Replacements in a nanobody designed against a Bdellovibrio YceI-like protein

The target was the lipid/polyisoprenoid-binding YceI-like domain-containing protein from Bdellovibrio.

Target sequence: MRTLLFSVIATSLVTTTAYATKFDVDKAHTNVSFTAPHLMVSKVKGRFDQVSGTFEFDEKSMKLSDINVTIKTESINTNEADRDKHMRSPDFFDVAKFPEMTFKSTNVKYDKNKPDKVEGDLTIRGITKKVTLDVDYNGAVTDPWGNRVITFEAEGEVNRKDFGLNWNKAMDKGGFVVGDKIKIEIDGEAKVAAAPTAPKK

Starting nanobody, numbered sequentially rather than by an antibody scheme: QVQLVESGGGLVRPGGSLRLSCAASGSISDINAMGWYRQAPGKQRELVARIRSSGYRLYADSVKGRFTISRDNAKNAVYLQMNSLKPEDTAVYYCNASKFGPIKAKYWGQGTQVTVSS

Modelled complex:
Amino acid sequence: MRTLLFSVIATSLVTTTAYATKFDVDKAHTNVSFTAPHLMVSKVKGRFDQVSGTFEFDEKSMKLSDINVTIKTESINTNEADRDKHMRSPDFFDVAKFPEMTFKSTNVKYDKNKPDKVEGDLTIRGITKKVTLDVDYNGAVTDPWGNRVITFEAEGEVNRKDFGLNWNKAMDKGGFVVGDKIKIEIDGEAKVAAAPTAPKK
Amino acid sequence: QVQLVESGGGLVRPGGSLRLSCAASGSISDINAMGWYRQAPGKQRELVARIRSSGYRLYADSVKGRFTISRDNAKNAVYLQMNSLKPEDTAVYYCNASKFGPIKAKYWGQGTQVTVSS
């Protein structure tokens, strides 16, 4: 009697766990600026000096995902101290109640295999709206400490009234309008985040 | 279309200075950023400095405090003043211009050689 032996070949799937290529926005080398019409013939330019954020980016595939940006609203800077104090008040950002603005990506669109547009949820003054930013990857360097540093730009336009920024004292009386469309420009750097530390034996 | 012409490269000793120039011509009314990239032998092209039409400047850490980018918006020209040059600054330097917005475009110059050696 010949006994048939069934050999079970266990195929072990070797999954290599790659660290996500996570980047930290470098606030010292990132400018988040805006331009708002103040009068019909003039513009107010300002920036936010305290920005942080993370995203995942693969330089080979150009895949961009999981963008999370936080801006401290108290860091508003229009180079005019009394205006900045007013913009921190309940009339504008109300930094006591709303200390942060946030952006979280929901979709990334590509053109010629490069990131082109980022869709996401922008929260200002506790109000969340979907926005689209035009984005561009501008290249990379390796710094003297061996960190991979990437450079990027982003632009967008928002309507301040969508976020409850409705203050327009005195500007409505003469038919002059402080424009509702706010141009946002971002020029920045990001560094590869440190790899997780291996567990102690 | 946009054409970029670089000038000002050359051979210089360590500690010396060079000034690079780049002039844009063609359909230039909507260029919103210009800058400089460099590529050393056997290395990838890397950003050196970039300036927007608004005047905002961005520098690689390796050149901060030594290099200064400036722009003449009337001429659509960009300049790179390179001081305290080091041998590691040796590369081909490329001018770049970009149109940024709904219709994006990037333009590159032919490159100018910068060599820093004793």

All structures and effects on binding were computed, not measured.

The mutant P102R/A105G, in the nanobody's CDR3, was predicted to improve binding and became the reference. The starting design had no reliable placement, whereas this one settled on the target. Arg102 only grazed target Asp134 and Glu155, and Gly105 made no lasting contact. Added positive charge near these acids or a freer loop may have helped, but the contacts did not establish why.

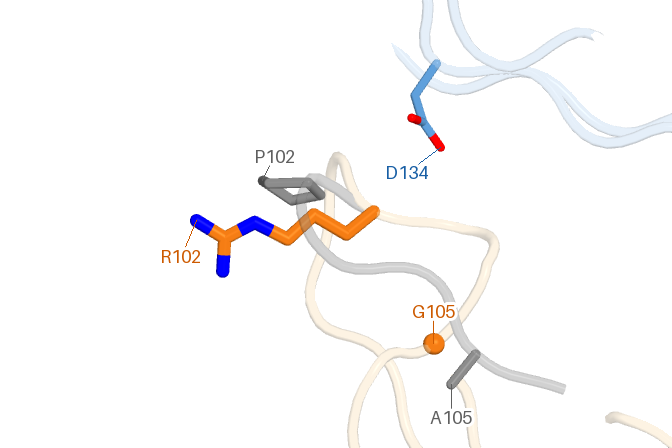
P102R/A105G near target Asp134, with old side chains in gray, new ones in orange and target residues in blue. Each close-up shows one of several predicted models, with close polar atoms joined by dashes; a bond that most other predictions lack is treated as absent in the text.

R52G, in CDR2, was predicted to impair binding severely. Arg52 had formed salt bridges with target Glu155, Glu185 and Asp187, packing against the latter two. Glycine offered neither charge nor reach, and no dependable pose remained, suggesting that the arginine anchored the nanobody on this acidic patch.

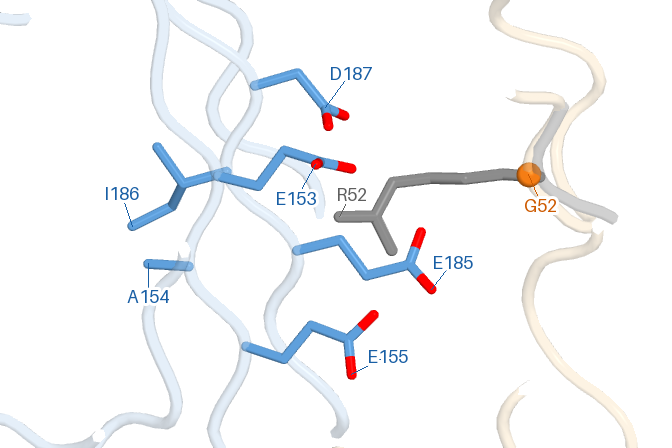
R52G laid onto the reference pose, near target Glu155, Glu185 and Asp187.

With R52W/R102W, binding was expected to be greatly impaired. Arg52's salt bridges and Arg102's light contact gave way to an uncertain placement. Tryptophan supplied bulk but no charge, probably a poor match for clustered carboxylates, although the two replacements could not be judged separately.

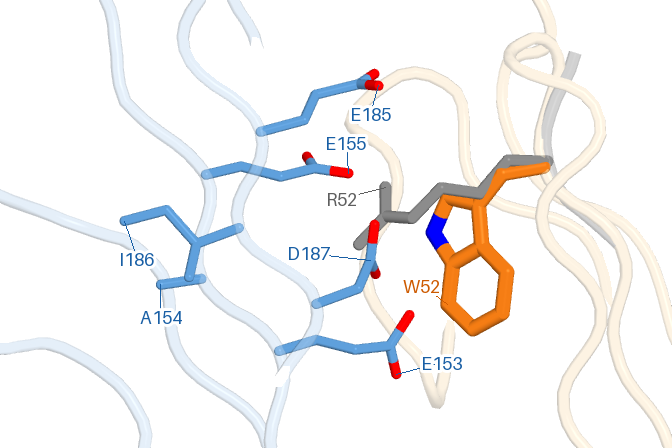
R52W laid onto the reference pose, near target Glu155, Glu185 and Asp187.

R50M/R52S was predicted to impair binding heavily. The mutant removed both Arg50's salt bridge with target Glu153 and the neighboring bridges of Arg52, and it could not be placed with confidence. Neither methionine nor serine could offset the target's negative charge.

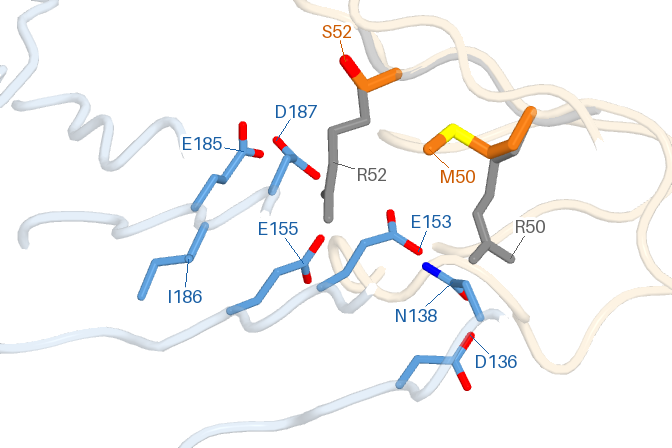
R50M/R52S laid onto the reference pose, near target Glu153, Glu155, Glu185 and Asp187.

For S54R/I103L, the prediction was improved binding, and it became the reference. In CDR2, Ser54 had made no stable contact, while Arg54 lay near the like charge of target Arg47. In CDR3, Leu103 kept isoleucine's packing on target Asp136 and Glu153 through Glu155, but lost contact with Asp134 and Val135. Nanobody Lys104 also lost a hydrogen bond to the backbone of target Pro115. These contacts did not explain the gain.

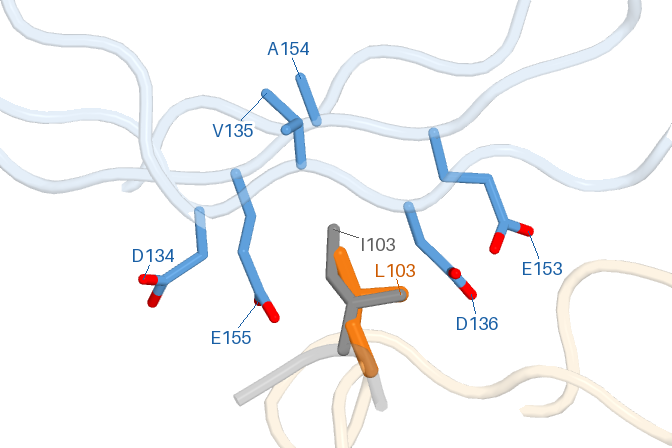
I103L beside target Asp134 through Asp136 and Glu153 through Glu155.

R52P was predicted to impair binding. In this reference, Arg52 formed salt bridges with target Asp187 and Glu189 and hydrogen bonds to the backbones of His29 and Asp187. Proline, uncharged and unable to donate hydrogen bonds, merely brushed Asp187. Nanobody Arg50 picked up a salt bridge to that residue, perhaps softening the loss.

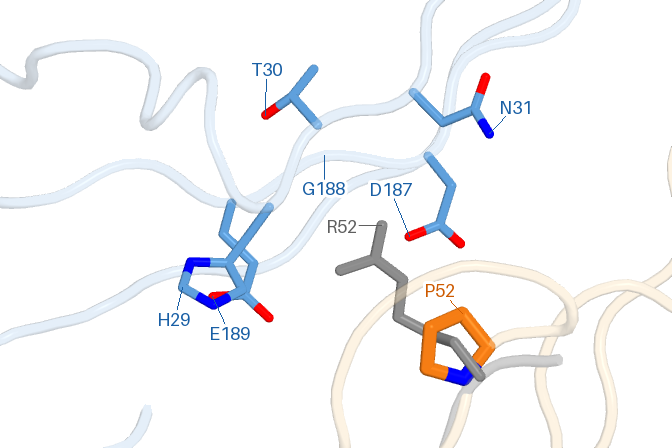
R52P near target His29, Asp187 and Glu189.

Strongly impaired binding was computed for F100E/L103F, in CDR3. Phe100 had packed against target Glu153, Glu155 and Glu185, with Leu103 resting on Asp136 and Glu153 through Glu155. The mutant had no credible pose. A glutamate among these acids would probably be repelled, and the larger Phe103 may also have fitted poorly.

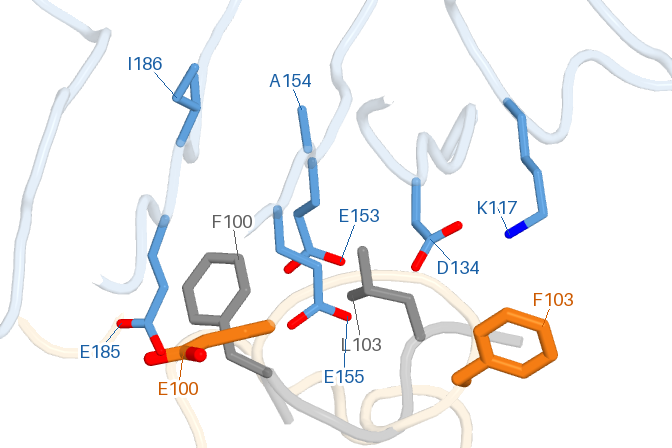
F100E/L103F laid onto the reference pose, near target Glu153, Glu155 and Glu185.

R50L/Y59R, in CDR2, was expected to impair binding sharply. Arg50 had packed on target Asn138 and paired with Glu153, while Tyr59 only skimmed Val141. The placement became unreliable. Leucine could not form the salt bridge, and Arg59 may have put charge beside a nonpolar spot; either could have contributed.

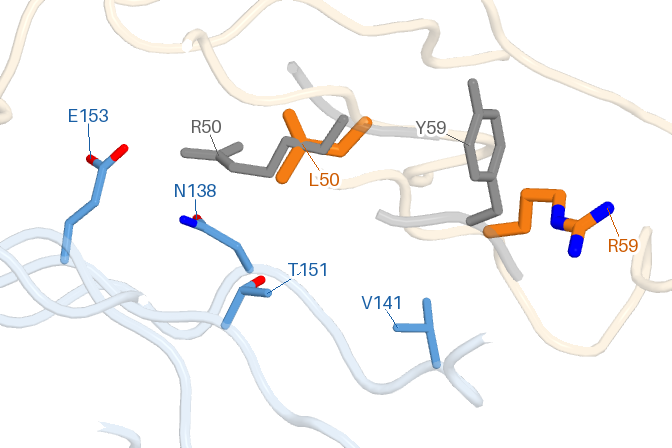
R50L/Y59R near target Asn138, Val141 and Glu153.

N32R/A33S, in CDR1, was predicted to improve binding and took over as the reference. Asn32 had hydrogen-bonded to target Glu153 and Asp187; Arg32 instead formed a salt bridge with Glu155 and a hydrogen bond to the Ile186 backbone. Ser33 hydrogen-bonded to Glu153, which alanine had scarcely reached. The pose shifted, and nanobody Arg50 lost its bridge to Glu153. Both new side chains plausibly suited the acidic strands, though neither was isolated here.

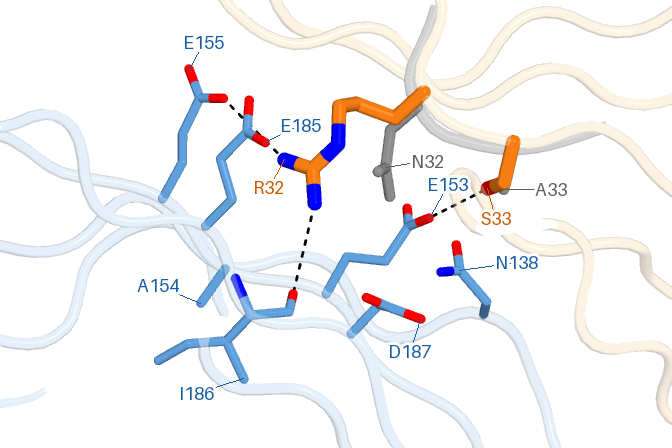
N32R/A33S near target Glu153, Glu155 and Ile186, with the old nanobody laid onto the new pose.

The prediction for Y59L/F100L was impaired binding. Nanobody position 59 remained marginal to target Val141. Phe100 had by now spread across target Asp134 through Asp136 and Glu153 through Glu155, whereas Leu100 covered only the second stretch. The smaller packing surface was a likely cost, despite new hydrogen bonds from CDR2 to target Asp187.

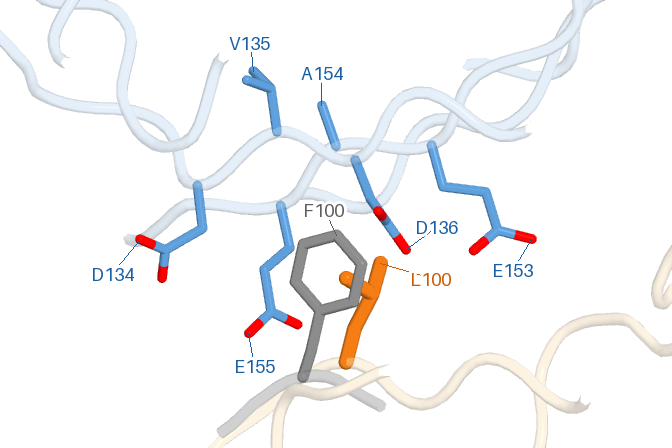
F100L beside target Asp134 through Asp136 and Glu153 through Glu155.

S33R was predicted to impair binding greatly. Serine's hydrogen bond to target Glu153 was exchanged for salt bridges with Glu153 and Glu155, but the nanobody adopted a different pose. The long side chain probably did not fit the existing arrangement, so complementary charge alone was insufficient.

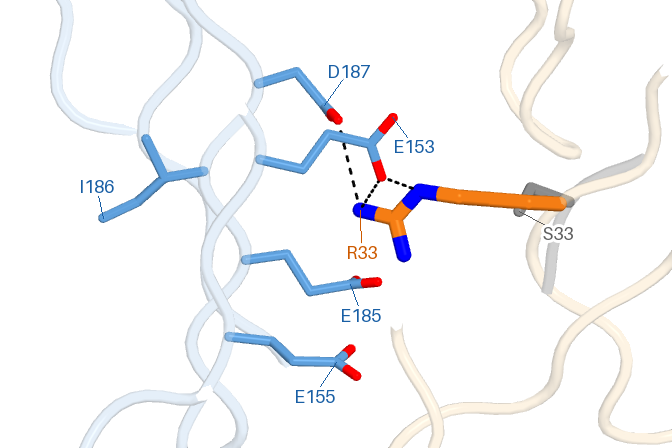
S33R near target Glu153 and Glu155, with the old nanobody laid onto the new pose.

The reversion R54S was expected to improve binding and became the reference. Arg54 had packed on target Asn31 and hydrogen-bonded to it and to the target's Ser33, while the restored serine made no persistent contact. However, nanobody Arg32 gained a salt bridge with target Asp187 and a hydrogen bond to the Ala154 backbone, as Arg52 gave up its own bridge to Asp187. The benefit may have come from this rearrangement. It also hinted that Leu103, which stayed, had been the useful half of S54R/I103L.

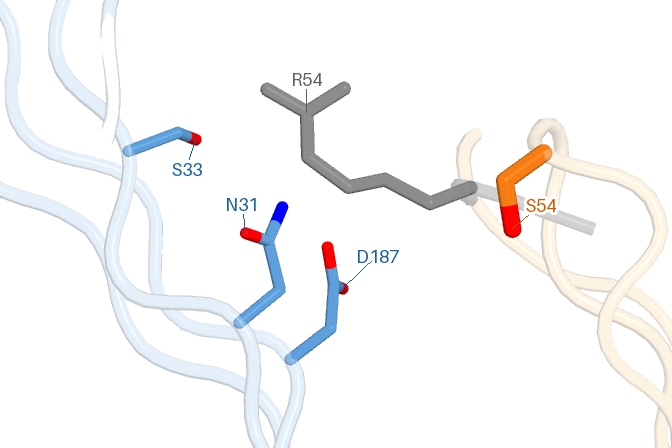
R54S near target Asn31, Ser33 and Asp187.

G101S/K104I, in CDR3, was predicted to impair binding substantially, and no convincing pose emerged. The Gly101 backbone had hydrogen-bonded to target Glu155, and Lys104 had formed salt bridges with Asp116 and Asp134. Isoleucine could not keep those bridges, and serine may have restricted a loop shape that glycine allowed.

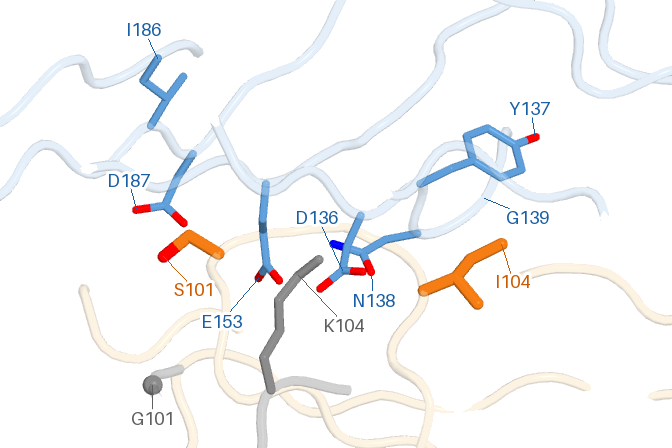
G101S/K104I laid onto the reference pose, with target Asp136, Glu153 and Asp187 among the residues drawn.

For R32Y/F100M, a large impairment of binding was computed. Arg32 had linked target Glu153, Asp187 and the backbones of Ala154 and Ile186, while Phe100 packed on Glu155 and Glu185. The mutant's position on the target was unresolved. Tyrosine lacked the charge and methionine the flat ring, and either loss could have mattered.

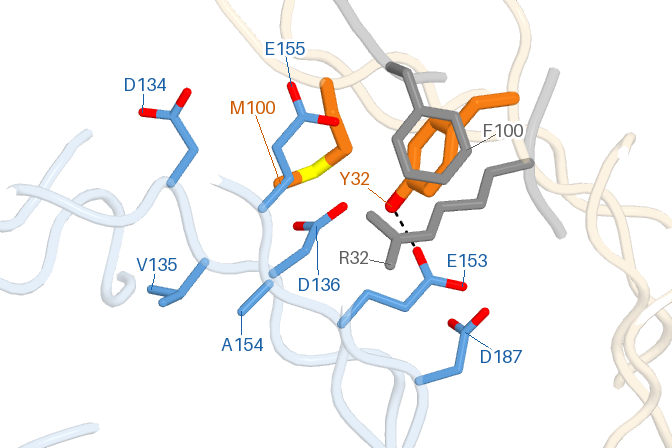
R32Y/F100M near target Glu153, Ala154, Glu155 and Asp187.

R32N/Y56N was predicted to impair binding markedly. Asn32 hydrogen-bonded to target Glu155 and Glu185 in place of arginine's wider network. In CDR2, Tyr56 had packed on target His29 and Glu189 and hydrogen-bonded to the latter; Asn56 contacted the target's Asn31 and Ser33 instead. The pose shifted, and framework Tyr37 and Leu47 lost their hold on target Asn138 and Gly139. New salt bridges from nanobody Arg50 and Arg52 apparently did not compensate.

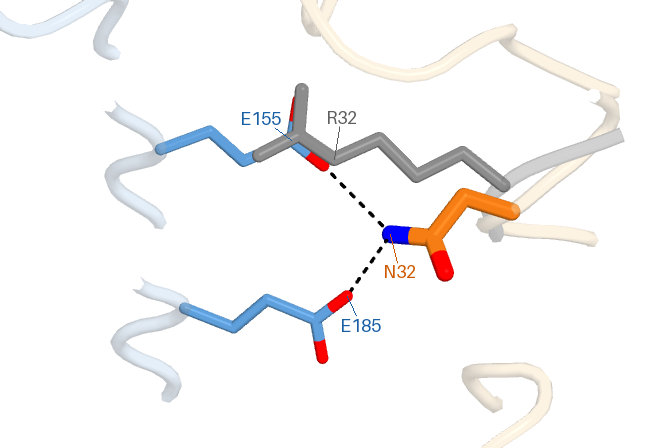
R32N near target Glu155 and Glu185, with the old nanobody laid onto the new pose.

With S33G, binding was expected to be severely impaired. The hydrogen bond to target Glu153 disappeared, as did any trustworthy placement. Since earlier references had held a pose with alanine here, glycine's extra flexibility or lack of a side chain may have mattered along with the missing hydroxyl.

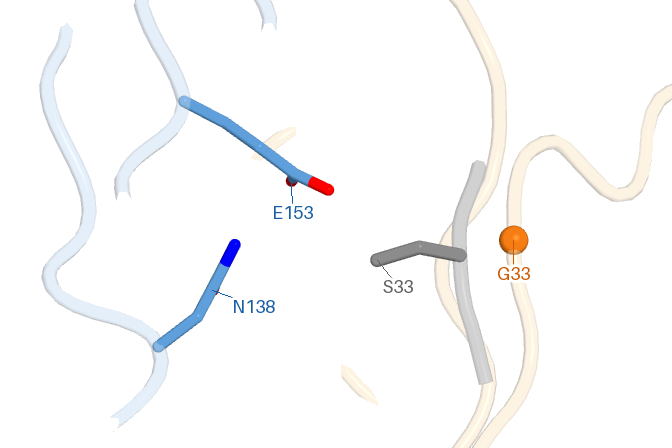
S33G near target Asn138 and Glu153.

R50Q/F100P was predicted to impair binding considerably. Arg50's packing on target Asn138 and Phe100's on Glu155 and Glu185 both dwindled to glancing contacts. Nanobody Arg32 also lost its salt bridge and backbone hydrogen bonds, although Arg52 regained a bridge to target Asp187. The shorter side chains seemed to loosen the interface beyond their own positions.

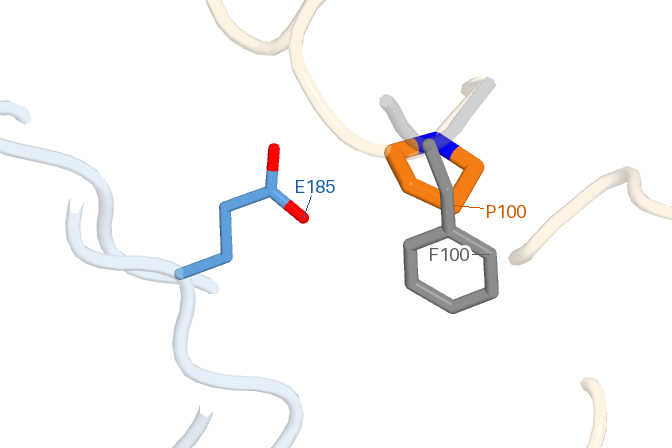
F100P near target Glu185, with the old nanobody laid onto the new pose.

The best design overall was the reference reached with R54S, which carried N32R/A33S/P102R/I103L/A105G relative to the start. It had a confidently modelled interface and was predicted to bind far better than the starting nanobody.

Final sequence: QVQLVESGGGLVRPGGSLRLSCAASGSISDIRSMGWYRQAPGKQRELVARIRSSGYRLYADSVKGRFTISRDNAKNAVYLQMNSLKPEDTAVYYCNASKFGRLKGKYWGQGTQVTVSS

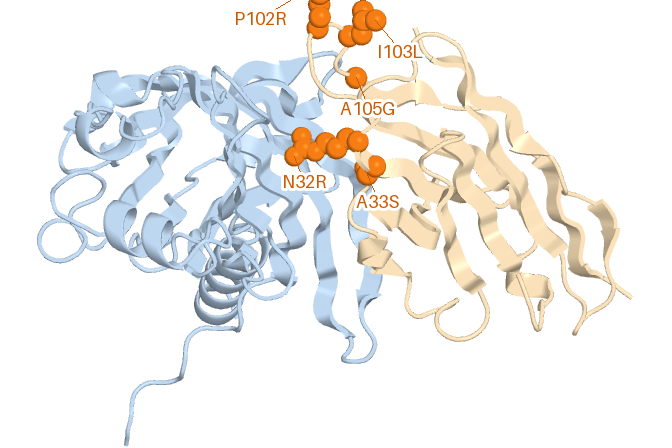
The final complex, with the target in pale blue, the nanobody in pale orange and side chains that differ from the start as orange spheres.

The predictions favored a nanobody that met the target's acidic strands with well-placed positive charges and hydrogen-bond donors. Arginines at nanobody positions 32 and 52 engaged the region around target Asp187, including its backbone, and a small serine at 33 reached Glu153. Single replacements gave the clearest support for Arg52 and Ser33. Evidence from paired replacements also favored Arg50 against target Asn138, aromatic side chains at 56 and 100 against His29/Glu189 and Glu155/Glu185, glycine at 101, and Lys104 beside Asp116 and Asp134. Nanobody Leu47, Leu58 and Ala60 provided nonpolar packing around target Val141, though they were never varied.

The predictions argued against neutralizing the interface arginines, placing an acid among the target's carboxylates, or giving up the aromatic ring at nanobody position 100. Extra arginine was not favored everywhere: serine was preferred at both 33 and 54, so charge appeared useful only where the side chain also fitted the pose.